Nanobody design against a DUF3617 family protein from Sphingomonas

A lysine on one loop of the target, a DUF3617 family protein from Sphingomonas, marks the charged edge of a site that also takes in hydrophobic strands and a short helix. The binder is a nanobody of 112 residues. Every structure and binding effect described here is predicted by computer, not measured.

Target: MVSLYVIALVSQADVIGPRHVEPGAWDVVSKVVDITVPGVPGFLVRMARGKSKAEHKRVSQGQGVDALLAPDPEARCRIESQSVADGRYAQTLACPQKKSTPLHIVRSGSYDASGFAGQAIVTGTTPKGALRITLDQRASRIGA

Starting nanobody: EVQLVESGGGLVQAGGSLRLSCVASGIKNWFEVFAWYRQPPGNERDWVATIIAGVTGYADSVKGRFTVSRDNAKNTLYLQMNSLEPEDTATYYCWDLINEIWGQGTLVTVSS

Structure prediction before any mutation:
């Protein structure tokens, strides 16, 4: 007769998938690395470096890290490409703007069952010039 | 088309408070790069405050009295103005720095 210890170990191994993250409440924290936006005073750029903003997300049972990478639906971004495999992710988004060309967001980094960490680079063109925003992003679970 | 609509202006006594709103319709500025400006009667527009990715900065003349905040659910930017002075009398504008769009403005009059 197989011991209960052996049965329990086999059961746990069968549940964990390659994109698995724990269900529950999550924060995606974006930290400003750099900002170039036409019309933003240089002193505000210096003050903004290193500051963070959290986006709250919920992961349902059966969802994976893709749920944490999904763009805000209200931004109406289109996923142009997405690759999530072997503990790495890459994503390209196009986010429409009414009076300018779409903003492009290139994200890449690493993930595991405890979340993801990586970088997002936003580029675009405004009537006053090019913009570029570089963010370090980290997802971590904050509760059930 | 993206539109910015300010509201909440009016007549208030010195020492009073007002909260201005700036509602964006259309595609959300998800980087939160907005500014408040004001134009006193007979003067040029002056910078009041800017928010960048959740970081706020203020002109010295309003620091400690004005606070910028955002309501994610309503896609609305706020300017809370406390301890108002007659020198704060102006038309207040919000500005979307990404799309380079101004609102039509809301008048604030502070009486002595």

That lysine is the target's Lys98, and it starts out beside the binder's Val2. Numbering runs sequentially along each chain rather than by an antibody scheme. Each step makes one or more swaps in the running best, initially the starting nanobody, and is compared with it.

Step 1. Q: What follows from F31M/E32D/V55R, spanning CDR1 and CDR2?
A: The variant underperforms in silico and is dropped. It cannot be placed reliably, so its contacts are unknown. In the starting binder, Phe31 rests on the target's Leu103, Val122 and Ile133, Glu32 forms a salt bridge with target Lys53, and Val55 meets target Ala48 and Lys51. Losing a ring, shortening an acid or adding a bulky cation could each be responsible.

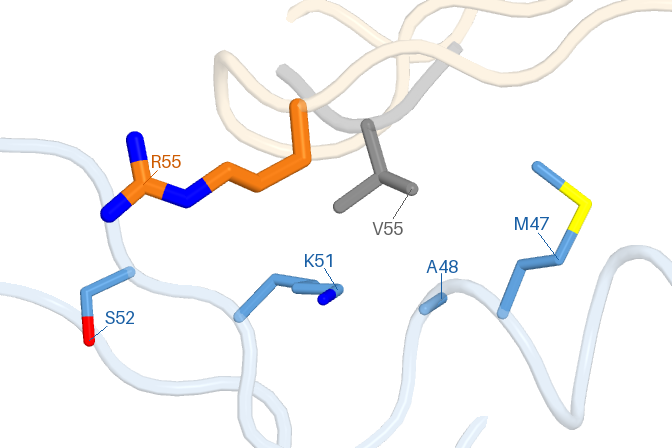
V55R is shown with the old side chain in gray, the new one in orange, and target Met47, Ala48, Lys51 and Ser52 in blue. In every panel, a dashed line is a polar contact in that particular model; only those that persist from model to model count as bonds in the text.

Step 2. Q: How does L97Q in CDR3 fare?
A: It outperforms the start in silico and becomes the running best. Leucine lies against the target's Val40, whereas glutamine hydrogen-bonds to the backbone of target Pro38. Loops often leave backbone groups available to an amide, and this bond plausibly outweighs the lost hydrophobic contacts, including one between binder Phe31 and target Val122.

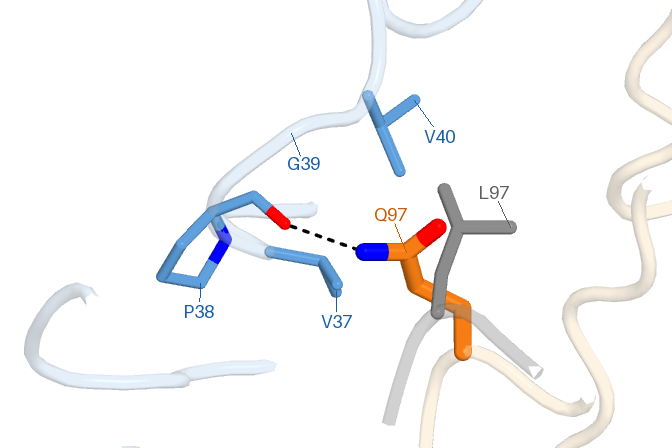
L97Q is shown beside target Val37, Pro38, Gly39 and Val40.

Step 3. Q: What does shortening a CDR3 acid with E100D do?
A: The result is level in silico, and Glu100 stays. Both acids touch the target's Pro127, suggesting that exact length matters little. Elsewhere, binder Trp95 picks up target Lys128, and binder Gln97 moves its backbone partner from target Pro38 to Gly39.

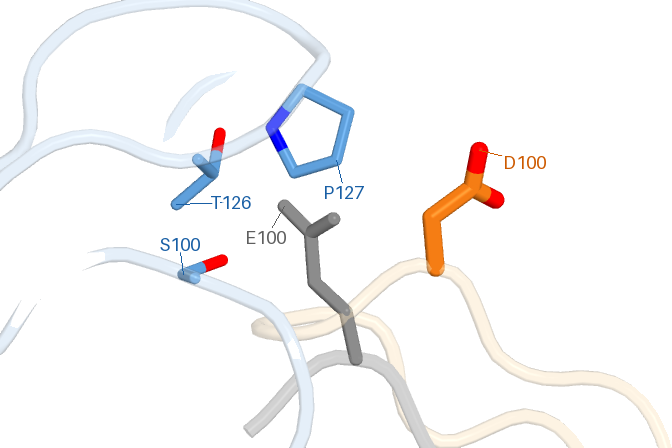
E100D is shown with target Ser100, Thr126 and Pro127.

Step 4. Q: What is the effect of V55L in CDR2?
A: It underperforms by a wide margin in silico, so valine remains. Valine sits against the target's Ala48 and Lys51, where the helix gives way to a strand, but the leucine variant yields no dependable complex. Since both residues are hydrophobic, the likely problem is a lack of room for the longer one.

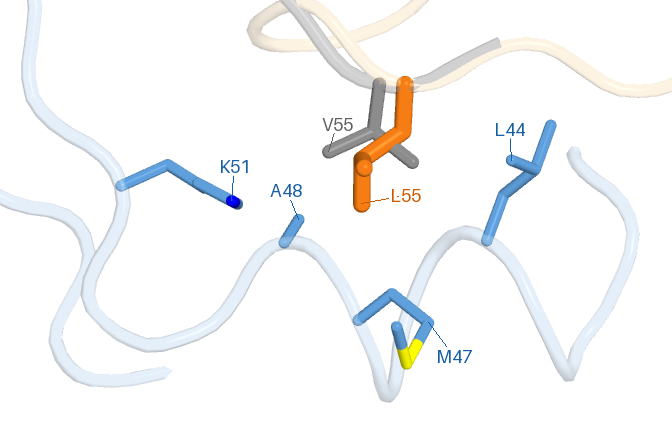
V55L is shown near target Leu44, Met47, Ala48 and Lys51.

Step 5. Q: How does the design respond to K28I in CDR1?
A: In silico it underperforms, and the swap is discarded. Lysine forms a salt bridge with the target's Asp72 and lies along Glu74, with which it shares a backbone hydrogen bond. Isoleucine loses all this and only grazes target Lys98. Binder Phe31 gains target Ile105 and Val122, but that apparently cannot replace a positive charge facing an acidic patch.

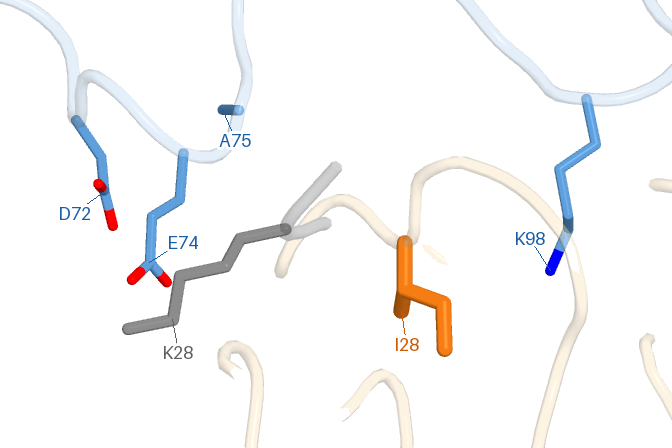
K28I is shown with target Asp72, Glu74, Ala75 and Lys98.

Step 6. Q: What happens with F31L, also in CDR1?
A: Leucine underperforms phenylalanine in silico and is not kept. Both touch the target's Ile133, so the contacts leave the difference unexplained. A broad aromatic ring may simply cover the hydrophobic strands better than a smaller, branched chain.

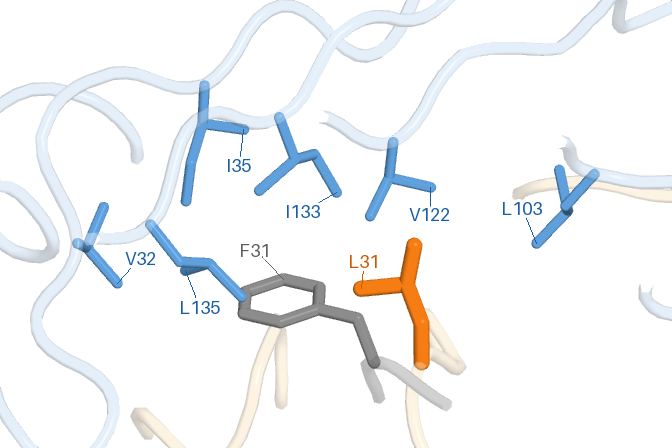
F31L is shown among target Val32, Ile35, Leu103, Val122, Ile133 and Leu135.

Step 7. Q: What comes of I27V/I52Q/I98V, one swap in each CDR?
A: This variant heavily underperforms in silico, and none of it is carried forward. Its placement is too uncertain to read. Beforehand, the binder's Ile27 meets target Pro96, Ile52 meets target Ile35, and Ile98 lies by target Leu131. Two side chains shrink and one turns polar, which could weaken hydrophobic contact, but no single swap can be blamed.

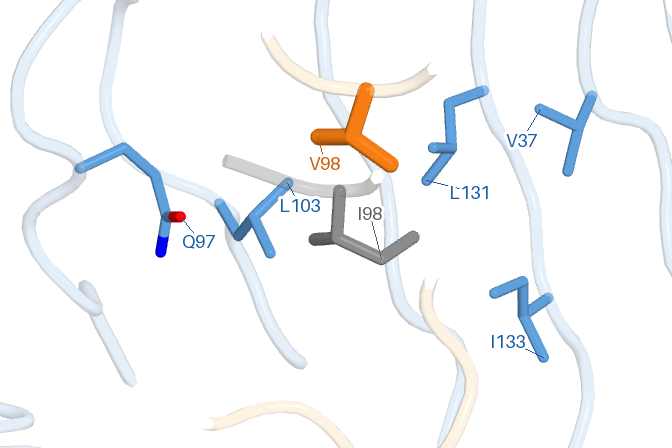
I98V is shown near target Val37, Gln97, Leu103, Leu131 and Ile133.

Step 8. Q: Where does V55A in CDR2 leave the design?
A: It outperforms the running best in silico and takes its place, keeping L97Q. Alanine retains valine's contacts with the target's Ala48 and Lys51 using less bulk. Together with the results for leucine and the arginine-containing variant, this suggests a tight spot where a small residue lets CDR2 settle against the helix.

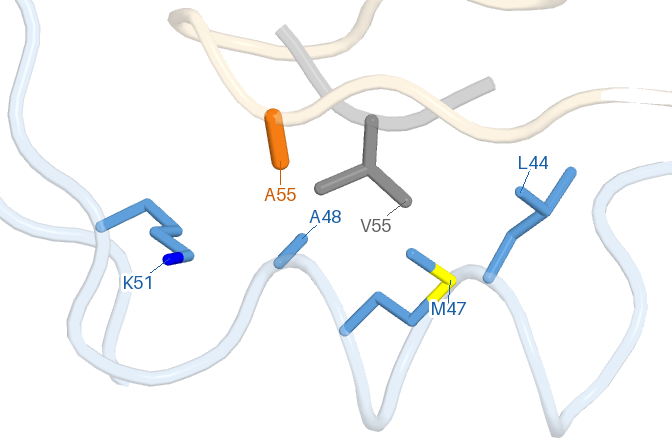
V55A is shown beside target Leu44, Met47, Ala48 and Lys51.

Step 9. Q: How does I98N in CDR3 compare?
A: It underperforms in silico, so isoleucine stays. Isoleucine brushes the target's Val37, Gln97, Thr126, Pro127 and Leu131, while asparagine settles against Thr126. Binder Trp30 loses target Cys95 and Ile105 but gains Lys53, and binder Ile27 loses target Arg76. Binder Phe31 and Val33 each gain a contact. In this setting the amide finds no hydrogen-bond partner on the target, which may account for the cost.

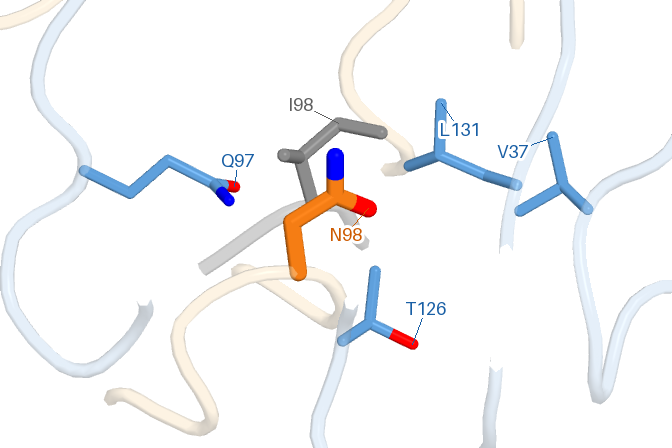
I98N is shown with target Val37, Gln97, Thr126 and Leu131.

Step 10. Q: What results from G26R in CDR1?
A: The arginine variant underperforms in silico and is set aside. Glycine has no steady target contact, and arginine merely skims the target's Pro96. Binder Lys28 gains a salt bridge with target Glu74, but Ile27 loses target Arg76, and Trp30 trades target Cys95 and Ile105 for Ser30 and Lys53. The loop may need glycine's flexibility, or a cation may be unwelcome near Arg76.

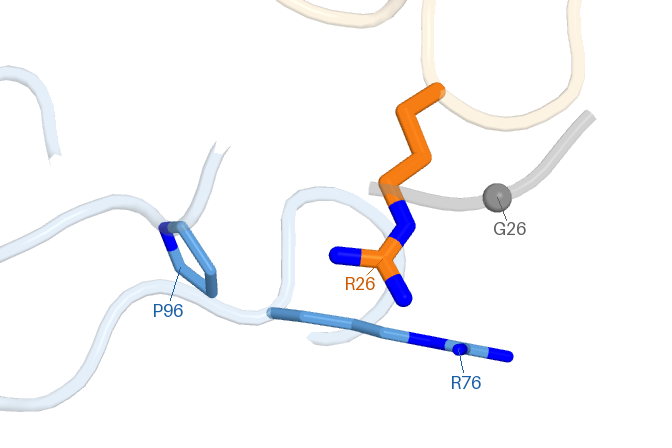
G26R is shown near target Arg76 and Pro96, with the old binder laid onto the new pose.

Step 11. Q: What does the isomer swap I52L in CDR2 bring?
A: It is roughly a tie in silico, and the running best stands. Isoleucine touches the target's Ile35, and leucine adds Leu44 and Ala48 on the helix. Binder Ile98 also gains target Leu131, and binder Glu100 forms a salt bridge with target Lys128. The extra contacts bring no clear predicted advantage, so either hydrophobic shape seems acceptable.

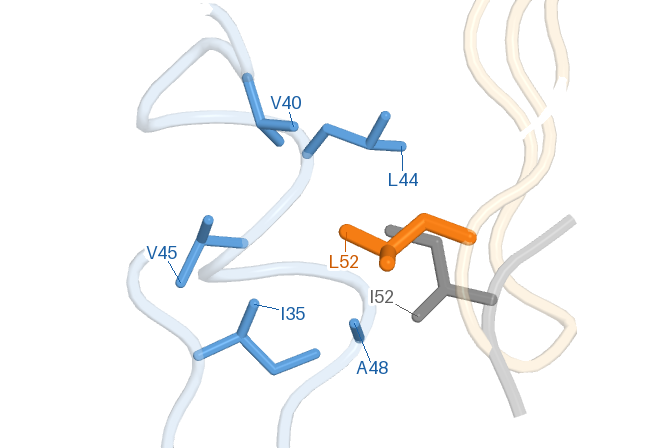
I52L is shown among target Ile35, Val40, Leu44, Val45 and Ala48.

Step 12. Q: How does N99R in CDR3 turn out?
A: Arginine underperforms in silico, and asparagine is retained. Asparagine lies against the target's Lys98 and hydrogen-bonds to its backbone. Arginine instead touches and bonds to target Gln97, and the whole binder shifts. Its Ile52 gains target Leu44, but its Val2 loses target Lys98 and its Ile27 loses target Arg76 and Pro96. A long cation probably suits this lysine-rich loop less well than a compact, neutral amide.

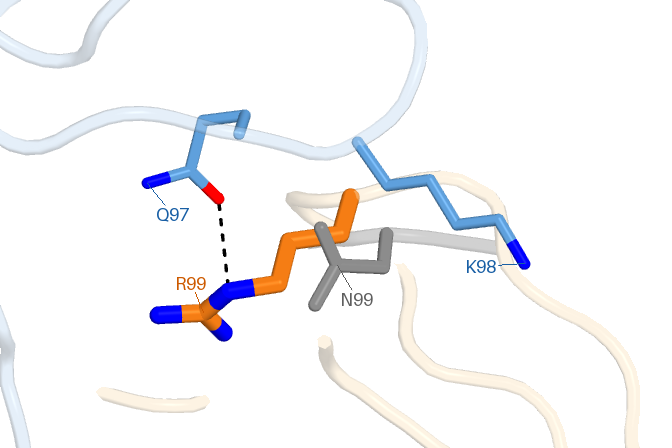
N99R is shown next to target Gln97 and Lys98.

Step 13. Q: What happens when I52L/A53L/I98N are made together?
A: The trio outperforms by a large margin in silico and becomes the running best. Binder Leu52 extends from the target's Ile35 to Leu44, Val45 and Ala48. Binder Ala53 only brushes target Val32 and residues 51 to 53, whereas leucine there sits firmly against target Val32, Ala48 and Ile133. Binder Asn98 replaces isoleucine's light contacts with a hydrogen bond, through backbone, to target Ser100. Binder Ile27 gains a hydrogen bond to target Lys98, Lys28 pairs with target Glu74, and Trp30 leaves target Cys95, Ile105 and Val122 for Val32. Alone, I52L is neutral and I98N unfavorable, so Leu53 filling space between helix and strands is a plausible explanation. However, A53L is never tested alone, and the swaps may depend on one another.

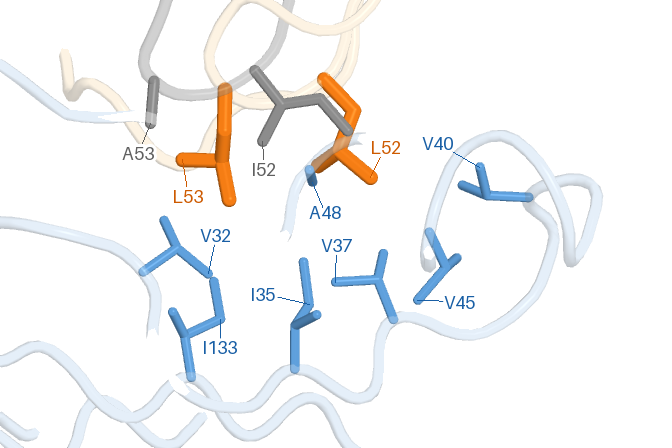
I52L/A53L is shown among target Val32, Ile35, Val37, Val40, Val45, Ala48 and Ile133.

Step 14. Q: What is the outcome of T56A in CDR2?
A: Little changes in silico, and threonine stays. Both side chains only graze the target's Leu44 and Met47, so threonine's hydroxyl and extra bulk appear to contribute little at this edge.

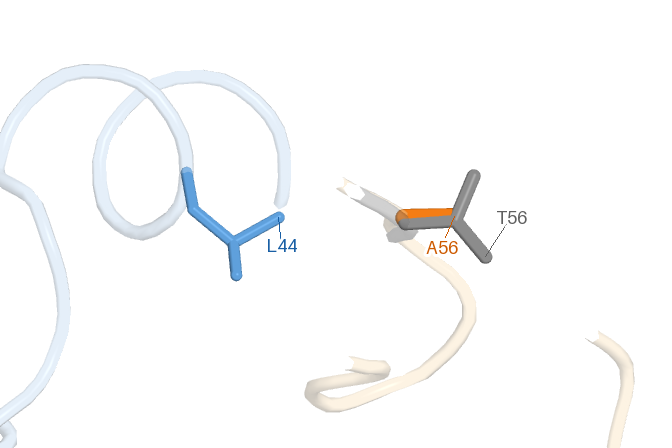
T56A is shown beside target Leu44.

Step 15. Q: How does adding a hydroxyl with F31Y in CDR1 play out?
A: Tyrosine matches phenylalanine in silico, leaving the running best unchanged. Either ring covers the target's Leu103, Val122, Ile133 and Leu135. Given the earlier leucine result, the ring seems to be what counts, with the hydroxyl merely tolerated.

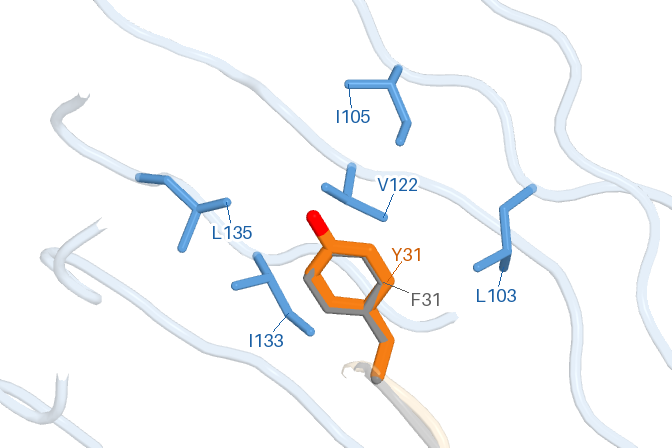
F31Y is shown with target Leu103, Ile105, Val122, Ile133 and Leu135.

Step 16. Q: What does T50P do at the base of CDR2?
A: It underperforms badly in silico and is dropped. Proline keeps threonine's contact with the target's Leu44, and binder Trp47 gains target Phe43, so the contacts offer no explanation. Proline lacks a backbone NH and may disturb the strand supporting CDR2.

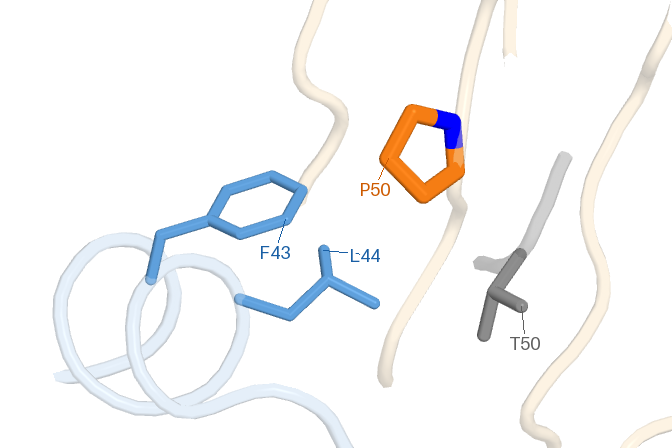
T50P is shown near target Phe43 and Leu44.

The overall best is the design from step 13, carrying I52L/A53L/A55 in CDR2, the last from V55A, and L97Q/I98N in CDR3. It far outperforms the starting nanobody in silico, and its interface is predicted with confidence.

Final nanobody: EVQLVESGGGLVQAGGSLRLSCVASGIKNWFEVFAWYRQPPGNERDWVATILLGATGYADSVKGRFTVSRDNAKNTLYLQMNSLEPEDTATYYCWDQNNEIWGQGTLVTVSS

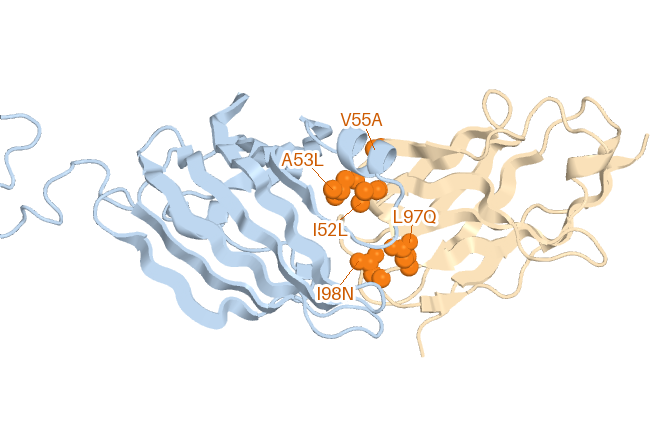
The whole final complex is shown with the target in pale blue, the binder in pale orange, and side chains that differ from the start as orange spheres.

For this target, the predictions favor a hydrophobic center with a polar rim. At the center, they favor an aromatic ring at binder position 31 over the target's Leu103, Val122, Ile133 and Leu135, with binder Trp30 alongside. Leucines at binder positions 52 and 53, supported as a set with Asn98, span the target's helix and strands, while position 55 does best as a small alanine against target Ala48.

At the rim, the predictions favor binder Lys28 facing target Asp72 and Glu74, Gln97 reaching the backbone of target Pro38, and Asn99 bonding along the backbone of the target's Lys98 loop. In the final model, the binder's Glu32 and Asp96 both form salt bridges with that lysine. Binder positions 56 and 100 tolerate the modest swaps tried. The predictions argue against bulk at binder position 55, losing the ring at 31 or the charge at 28, arginine at 26 or 99, proline at 50, and asparagine at 98 without the accompanying CDR2 swaps.